The target is a bacterial isochorismatase-like domain-containing protein. The site addressed by this 84-residue minibinder spans several strands and the helices and loops beside them, with a mix of nonpolar and charged side chains.

Target sequence: MKPDKTAIVLIEYQNDFVSEGGAQHEAVRDVMRATNMLANSVALLDGARQAGLTILHVPISFAEGYPELSTRPYGILAGVIAARAFRRGSWGAQIADAMAPIDGEIVVEGKRGLDCFASTNIDFILRQHGITHLAIAGFLTNCCVESTMRSAYERGYHVATLIDCCATIGEEEQRVAITKDFPMFSLPMTGREFLAQFG

Starting binder: MSAFKQPEKMTEKQREDAKKLIDYLFENYGEDEDNDIDFDVDELKEKYGGNLTKEQVQIIAEFFRVFKIFPKEDLIDMVFLFFS

Structure prediction before any mutation:
Amino acid sequence: MKPDKTAIVLIEYQNDFVSEGGAQHEAVRDVMRATNMLANSVALLDGARQAGLTILHVPISFAEGYPELSTRPYGILAGVIAARAFRRGSWGAQIADAMAPIDGEIVVEGKRGLDCFASTNIDFILRQHGITHLAIAGFLTNCCVESTMRSAYERGYHVATLIDCCATIGEEEQRVAITKDFPMFSLPMTGREFLAQFG
Amino acid sequence: MSAFKQPEKMTEKQREDAKKLIDYLFENYGEDEDNDIDFDVDELKEKYGGNLTKEQVQIIAEFFRVFKIFPKEDLIDMVFLFFS
Repeated sequence: MKPDKTAIVLIEYQNDFVSEGGAQHEAVRDVMRATNMLANSVALLDGARQAGLTILHVPISFAEGYPELSTRPYGILAGVIAARAFRRGSWGAQIADAMAPIDGEIVVEGKRGLDCFASTNIDFILRQHGITHLAIAGFLTNCCVESTMRSAYERGYHVATLIDCCATIGEEEQRVAITKDFPMFSLPMTGREFLAQFG
Repeated sequence: MSAFKQPEKMTEKQREDAKKLIDYLFENYGEDEDNDIDFDVDELKEKYGGNLTKEQVQIIAEFFRVFKIFPKEDLIDMVFLFFS
């Protein structure tokens, strides 16, 4: 497969999820540890760099007081507000050092919701780079990863989901997303299997 | 035209052999706390692969590393779906 039409989409590898002391770290920590998700993701990023893939980092952040969100929030975004997660300029909103962008990689601006497409310029960027194939990784498996997968599928991208590079808040949520949802809208594979497409 | 490579469909005999390989993996590595087990795929295929191809054995071993924290039946279901 030719690497110039393929991108990896790295969703919310931020300190609030990844790092001790992050606002949401304890929520995802057990699944992260059980799956070795962070080490797998670091290996994925290193391999994608070596293969010359387009690399998109897609952090989420909010201005002080969460003015981008409904004044009557509900569901998962209400939980984000309650945890004071992903505040712009905070350490928690920074991409974790282990997954930090380097020169030549893209940090997508504007993610305020779950789907990487809805509030960002990602689709414009993907078209400008001639991208037709997406591999999706990050947090949360059954939330932003799944929403982005479903949107990418509906937009006509060839989608892979990197099942050892995703984490969510519980083993049951992880299991259901990977086994029931991912196969409907993508080709699920490990990061290693994905990188082997470019060998 | 330019889809991600998808593997060939498993035969019924290969499905039976996949279940046996998955049983072996859970029996011998299911309680192993090492989540980064590096299997010798050639040895695994030779000793436990039966009618599986090397590619099928490789993919099952990769999926096992992900699915070892879930019930064995979930790995079986995922393998059958992936090769359907």

All structures and binding outcomes here are computed, and none comes from an experiment. Each mutant is built on and compared with the best design so far, called the reference.

## Mutant 1: D74→Q

In silico, D74→Q should lower affinity for the target. D74, in the binder's fourth helix, lies against target R175 and forms a salt bridge with it. Glutamine is polar but uncharged, so losing that pairing is a plausible cause. The mutant cannot be placed reliably on the target, which leaves its contacts unknown. The starting design remains the reference.

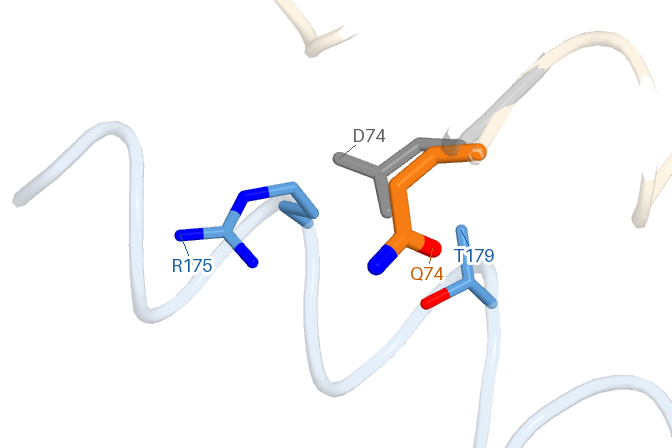
D74→Q beside target R175 and T179, with the old side chain in gray, the new one in orange and target residues in blue. Throughout, dashed lines are the polar contacts of just the one model drawn; only those that persist from model to model count as bonds in the text.

## Mutant 2: N35→Q

The N35→Q variant's predicted affinity is essentially maintained. Binder loop residue N35 rests on target A34 and hydrogen-bonds to the backbone of R33 and A34, whereas the longer glutamine finds no lasting partner. Those bonds seem to be worth little, perhaps because water can replace them. N35 stays.

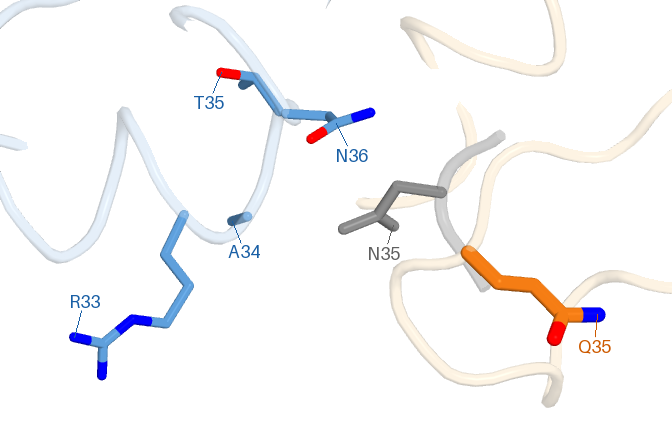
N35→Q near target R33, A34, T35 and N36.

## Mutant 3: F82→Y

The F82→Y mutant is predicted to bind more avidly than the reference. F82, in binder helix 4, only grazes target P188. Tyrosine grazes both P188 and E193, while binder M78 loses its contact with P188. A hydroxyl may suit this partly polar edge, but such light contacts do not really explain the gain. Y82 is carried forward.

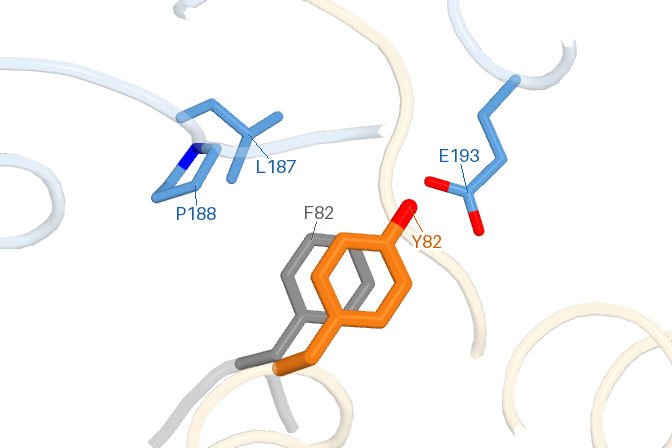
F82→Y with target L187, P188 and E193.

## Mutant 4: E62→D

Should the binder carry E62→D, its affinity is expected to rise sharply. In binder helix 3, E62 leans on target R192 and forms a salt bridge with it. Aspartate keeps the bridge but sits against target E193, close to a like charge. Elsewhere, binder Q58 gains contact with target R192, binder M78 regains P188, and binder F63 trades target I163 for M189.

The charge is unchanged, so a reasonable inference is that the shorter side chain lets its neighbours settle better. This mutant becomes the reference.

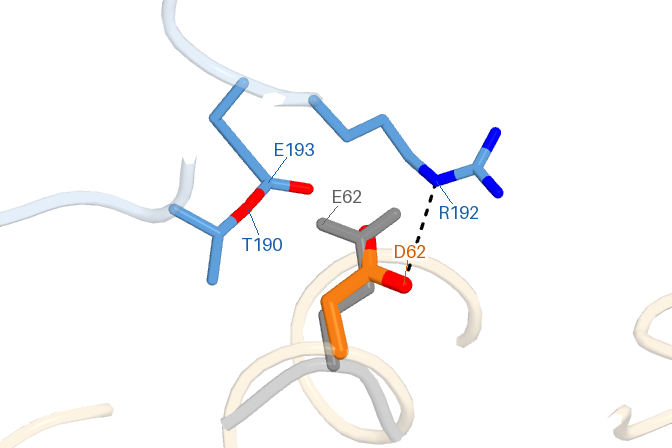
E62→D among target T190, R192 and E193.

## Mutant 5: D36→H

In silico, D36→H should not appreciably alter affinity. Binder loop residue D36 touches and hydrogen-bonds to the target's N36, and histidine does the same. An asparagine amide can both donate and accept hydrogen bonds, which may be why either partner serves. The edit is not kept.

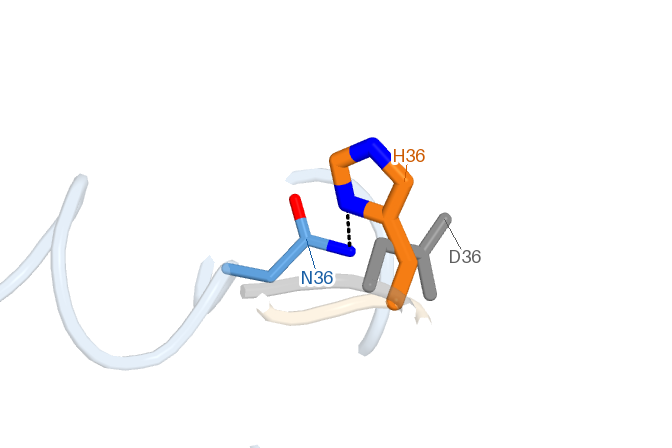
Binder edit D36→H next to target N36.

## Mutant 6: F70→K

The F70→K variant's computed affinity drops steeply. From a binder loop, F70 lays its ring across target E171, Q174 and R175. These residues have polar tips, but their carbon stems offer a surface that a flexible, charged lysine probably covers poorly. No dependable bound arrangement emerges for the mutant, and F70 stays.

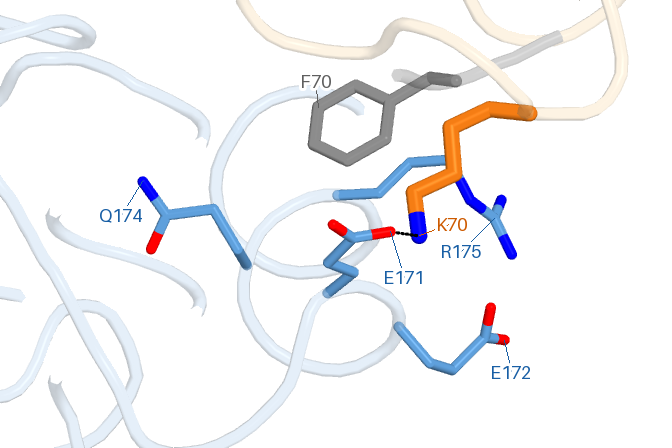
F70→K by target E171, E172, Q174 and R175.

## Mutant 7: K5→Y and Y82→W

The mutant with K5→Y and Y82→W is modelled to bind much as the reference does. Binder position 5 hydrogen-bonds to target Q197 through its backbone, and that survives the swap. W82 covers target L187 and M189, as Y82 does in the current reference, and adds a hydrogen bond to the backbone of P188.

Binder N35 also gains a bond to the target backbone at A34, while binder D36 and F70 lose some packing. The edits may each be neutral or may cancel, and neither is kept.

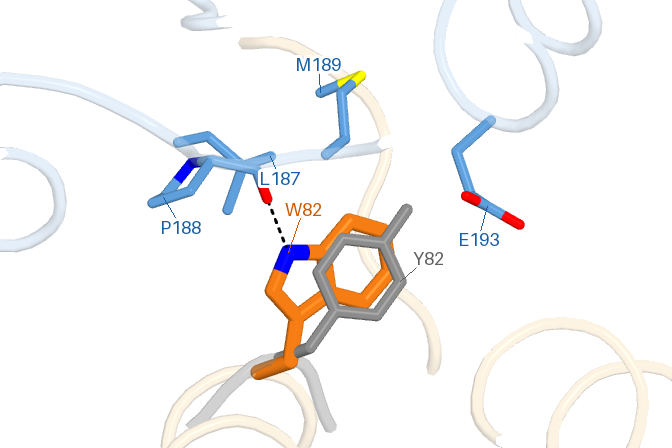
Y82→W alongside target L187, P188, M189 and E193.

## Mutant 8: Q58→D

With Q58→D in the binder, affinity is predicted to fall. Q58, in helix 3, rests against target R192, and aspartate replaces that contact with a salt bridge. Binder D62 already pairs with this arginine, so another acid a helical turn away may add more repulsion than attraction. D62 also shifts from target E193 to T190, and binder D36 lets go of target N36. The reference keeps Q58.

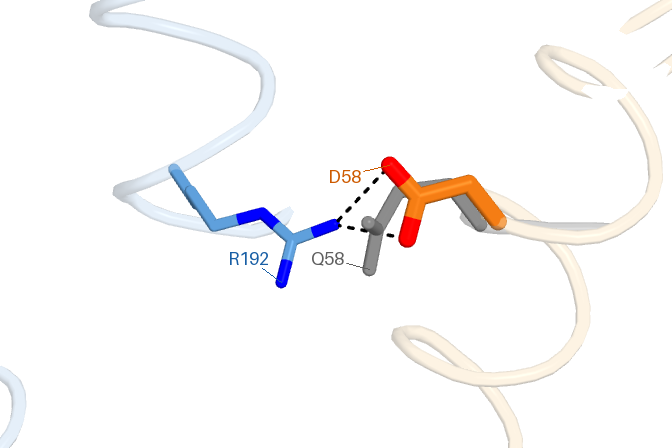
Q58→D facing target R192.

## Mutant 9: F67→I

In silico, F67→I should lower affinity by a large margin. F67, in binder helix 3, sits on target I178 and T179, while isoleucine only brushes I178. Binder F63 and M78 pick up target I163 and T179 respectively, but binder Q6 and D36 lose packing. Hydrophobicity alone is apparently insufficient here, so shape probably matters. The edit is dropped.

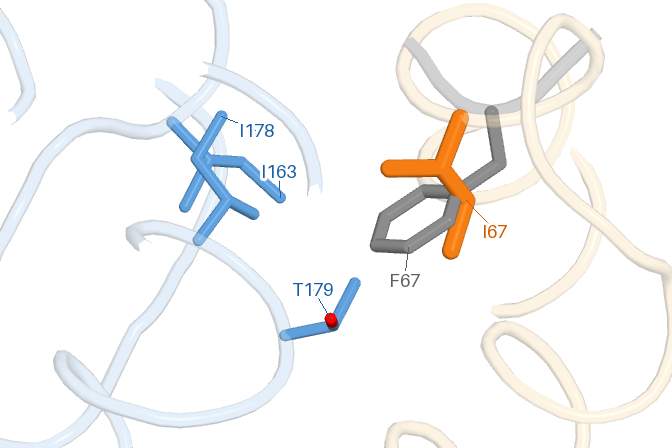
F67→I near target I163, I178 and T179.

## Mutant 10: F67→V

The F67→V variant's predicted affinity decreases. Valine keeps target T179 but gives up I178. Binder F63 gains packing and binder D74 pairs with target K180, while the binder's N-terminal loop loses contacts with target Q197 and L187.

Valine and isoleucine both branch at the beta carbon, which tends to be unfavourable in a helix and may contribute to both losses. The contacts do not explain why the smaller valine costs less. F67 remains.

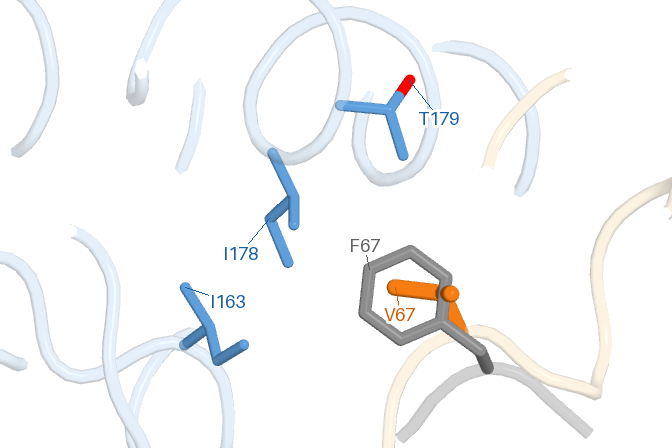
F67→V with target I163, I178 and T179.

## Mutant 11: D36→I and F70→I

The mutant combining D36→I and F70→I is expected to bind far less avidly than the reference. Binder I36 still touches target N36 but loses the hydrogen bond. I70 reaches only target R175, leaving E171 and Q174. The salt bridge from binder D74 to R175 also disappears, as does binder I69's contact with target A34.

The lysine result makes position 70 the likelier culprit, though neither edit is tested alone. Both are discarded.

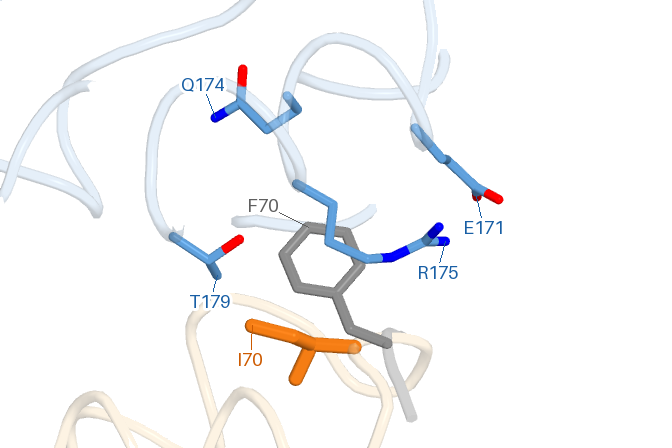
F70→I beside target E171, Q174, R175 and T179.

## Mutant 12: I59→T

Should the binder carry I59→T, its modelled affinity will hold about steady. I59, in helix 3, lies against target E193. Threonine preserves that contact and adds a hydrogen bond to the same residue, with small packing shifts among binder F4, F63 and F67. The new bond may only repay the cost of removing water from the polar groups. I59 is retained.

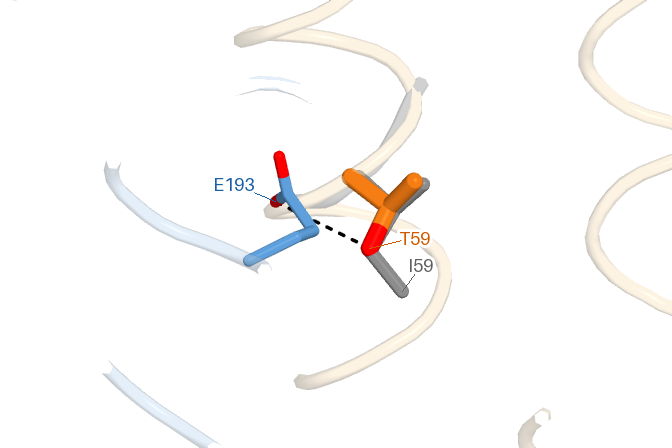
I59→T next to target E193.

## Mutant 13: A3→E and F67→L

In silico, A3→E with F67→L should leave affinity roughly unchanged. Binder A3 hardly reaches the target, whereas E3 rests on target H158. L67 gives up the ring's packing on target I178 and T179 for a light touch on I178. Binder F63 and M78 gain target I163 and T179, and binder D36 releases target N36.

These contacts resemble those of F67→I, yet the outcome is much milder. Leucine may suit the helix better because it branches farther out, or E3 may offset a loss. The reference is unchanged.

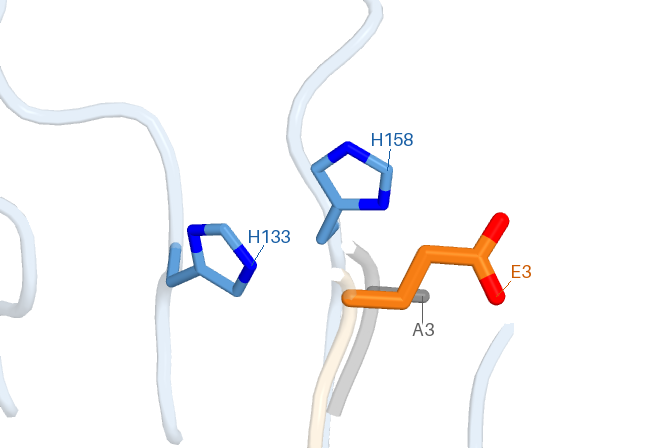
A3→E near target H133 and H158.

## Mutant 14: D62→Y

The D62→Y variant's computed affinity decreases greatly. Tyrosine hydrogen-bonds to target D164 and lies against D164 and T190, but the salt bridge to R192 is gone. Binder Q58 and F63 also lose the contacts with target R192 and M189 that arrived with aspartate. Added bulk and lost charge probably outweigh the new interactions, and D62 stays.

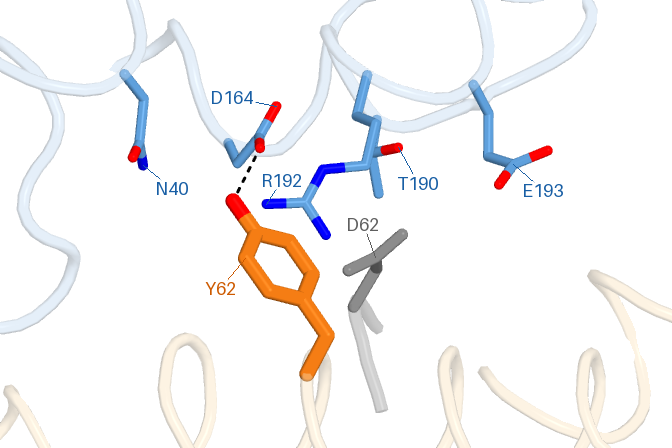
D62→Y among target N40, D164, T190, R192 and E193.

## Mutant 15: I69→R and Y82→R

The mutant with I69→R and Y82→R is predicted to bind more tightly than the reference. Binder loop residue I69 touches target A34 and E171, and arginine keeps A34 while forming a salt bridge with E171. R82 leaves the tyrosine's spot on target L187 and M189 to pair with E193. Binder D62 now rests on target T190, no longer crowding E193's negative charge.

Each arginine meets a target acid, which plausibly explains the gain, but their shares cannot be separated. Both are carried forward.

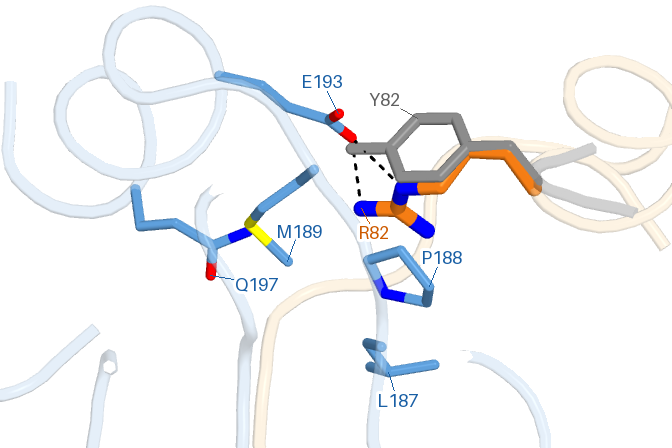
Y82→R with target L187, P188, M189, E193 and Q197.

## Mutant 16: A3→T

If the binder carries A3→T, its affinity is expected to hold steady. Alanine only skims target M1, H133 and H158, while threonine settles against H158 with no changes elsewhere. A small added contact so near the chain's end seems to contribute little. A3 is kept.

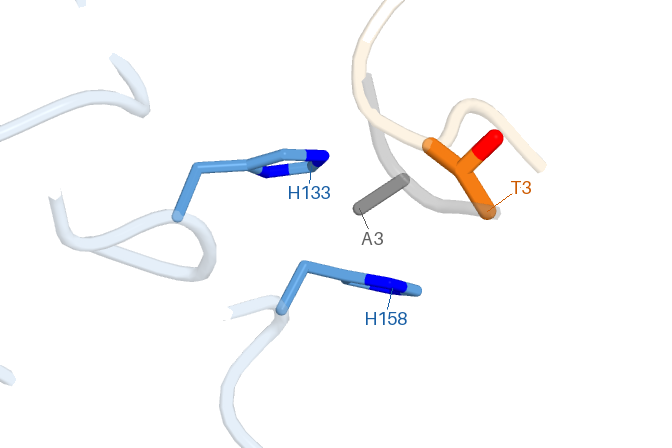
A3→T by target H133 and H158.

## Mutant 17: S2→I and F70→W

In silico, S2→I with F70→W should make little difference to affinity. Binder S2 grazes target H158, whereas I2 makes a backbone hydrogen bond to H133. W70 keeps target Q174 and R175, hydrogen-bonds to E171 and extends onto I178 and T179.

Meanwhile, binder F67 loses target I163 and I178, and binder M78 moves from T179 to I178. The larger ring may simply take over surface its neighbours already cover. Neither edit is adopted.

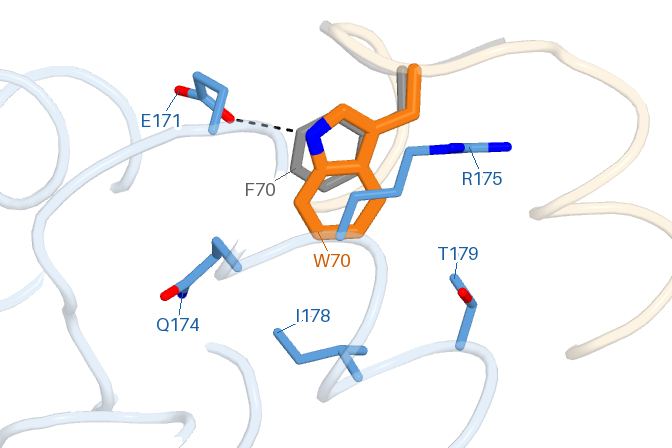
F70→W against target E171, Q174, R175, I178 and T179.

## The best design and what the target wants

Mutant 15 is the best overall, with predicted binding far better than the start's. It carries E62→D, I69→R and F82→R, the last by way of tyrosine.

Final binder: MSAFKQPEKMTEKQREDAKKLIDYLFENYGEDEDNDIDFDVDELKEKYGGNLTKEQVQIIADFFRVFKRFPKEDLIDMVFLRFS

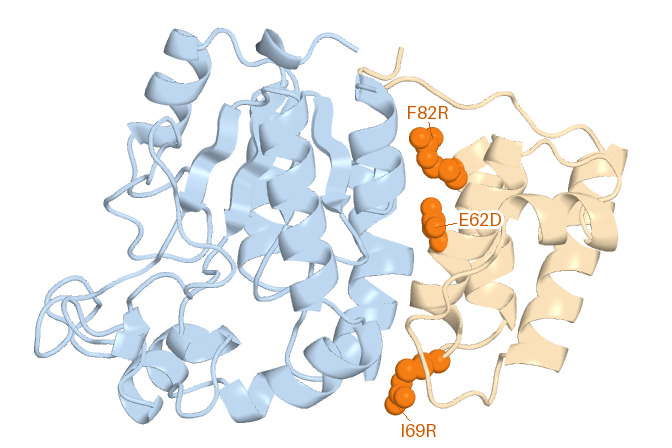
The whole final complex, with the target in pale blue, the binder in pale orange and side chains that differ from the start as orange spheres.

The predictions favour a binder with aromatic packing at the centre and complementary charges around it. Binder F67 covers target I163, I178 and T179, and binder F70 lies across E171, Q174 and R175. Phenylalanine suits both positions, although leucine at 67 and tryptophan at 70 are tolerated in double mutants. Binder F4, F63, V66, M78 and L81 supply further nonpolar contact, but no edit tests their importance.

Among the charged positions, the models prefer aspartate at binder 62 for target R192 and at 74 for target R175. They also favour arginines at 69 and 82, taken together, facing target E171 and E193. Binder positions 2, 3, 5, 35 and 59 look permissive for the substitutions tried, and 36 accepts histidine.

The predictions argue against beta-branched residues at 67, losing the aromatic ring at 70, neutralising 74, a bulky neutral residue at 62 and another acid at 58. An added hydrogen bond or salt bridge does not guarantee better predicted binding, so judge each one along with what its neighbours lose.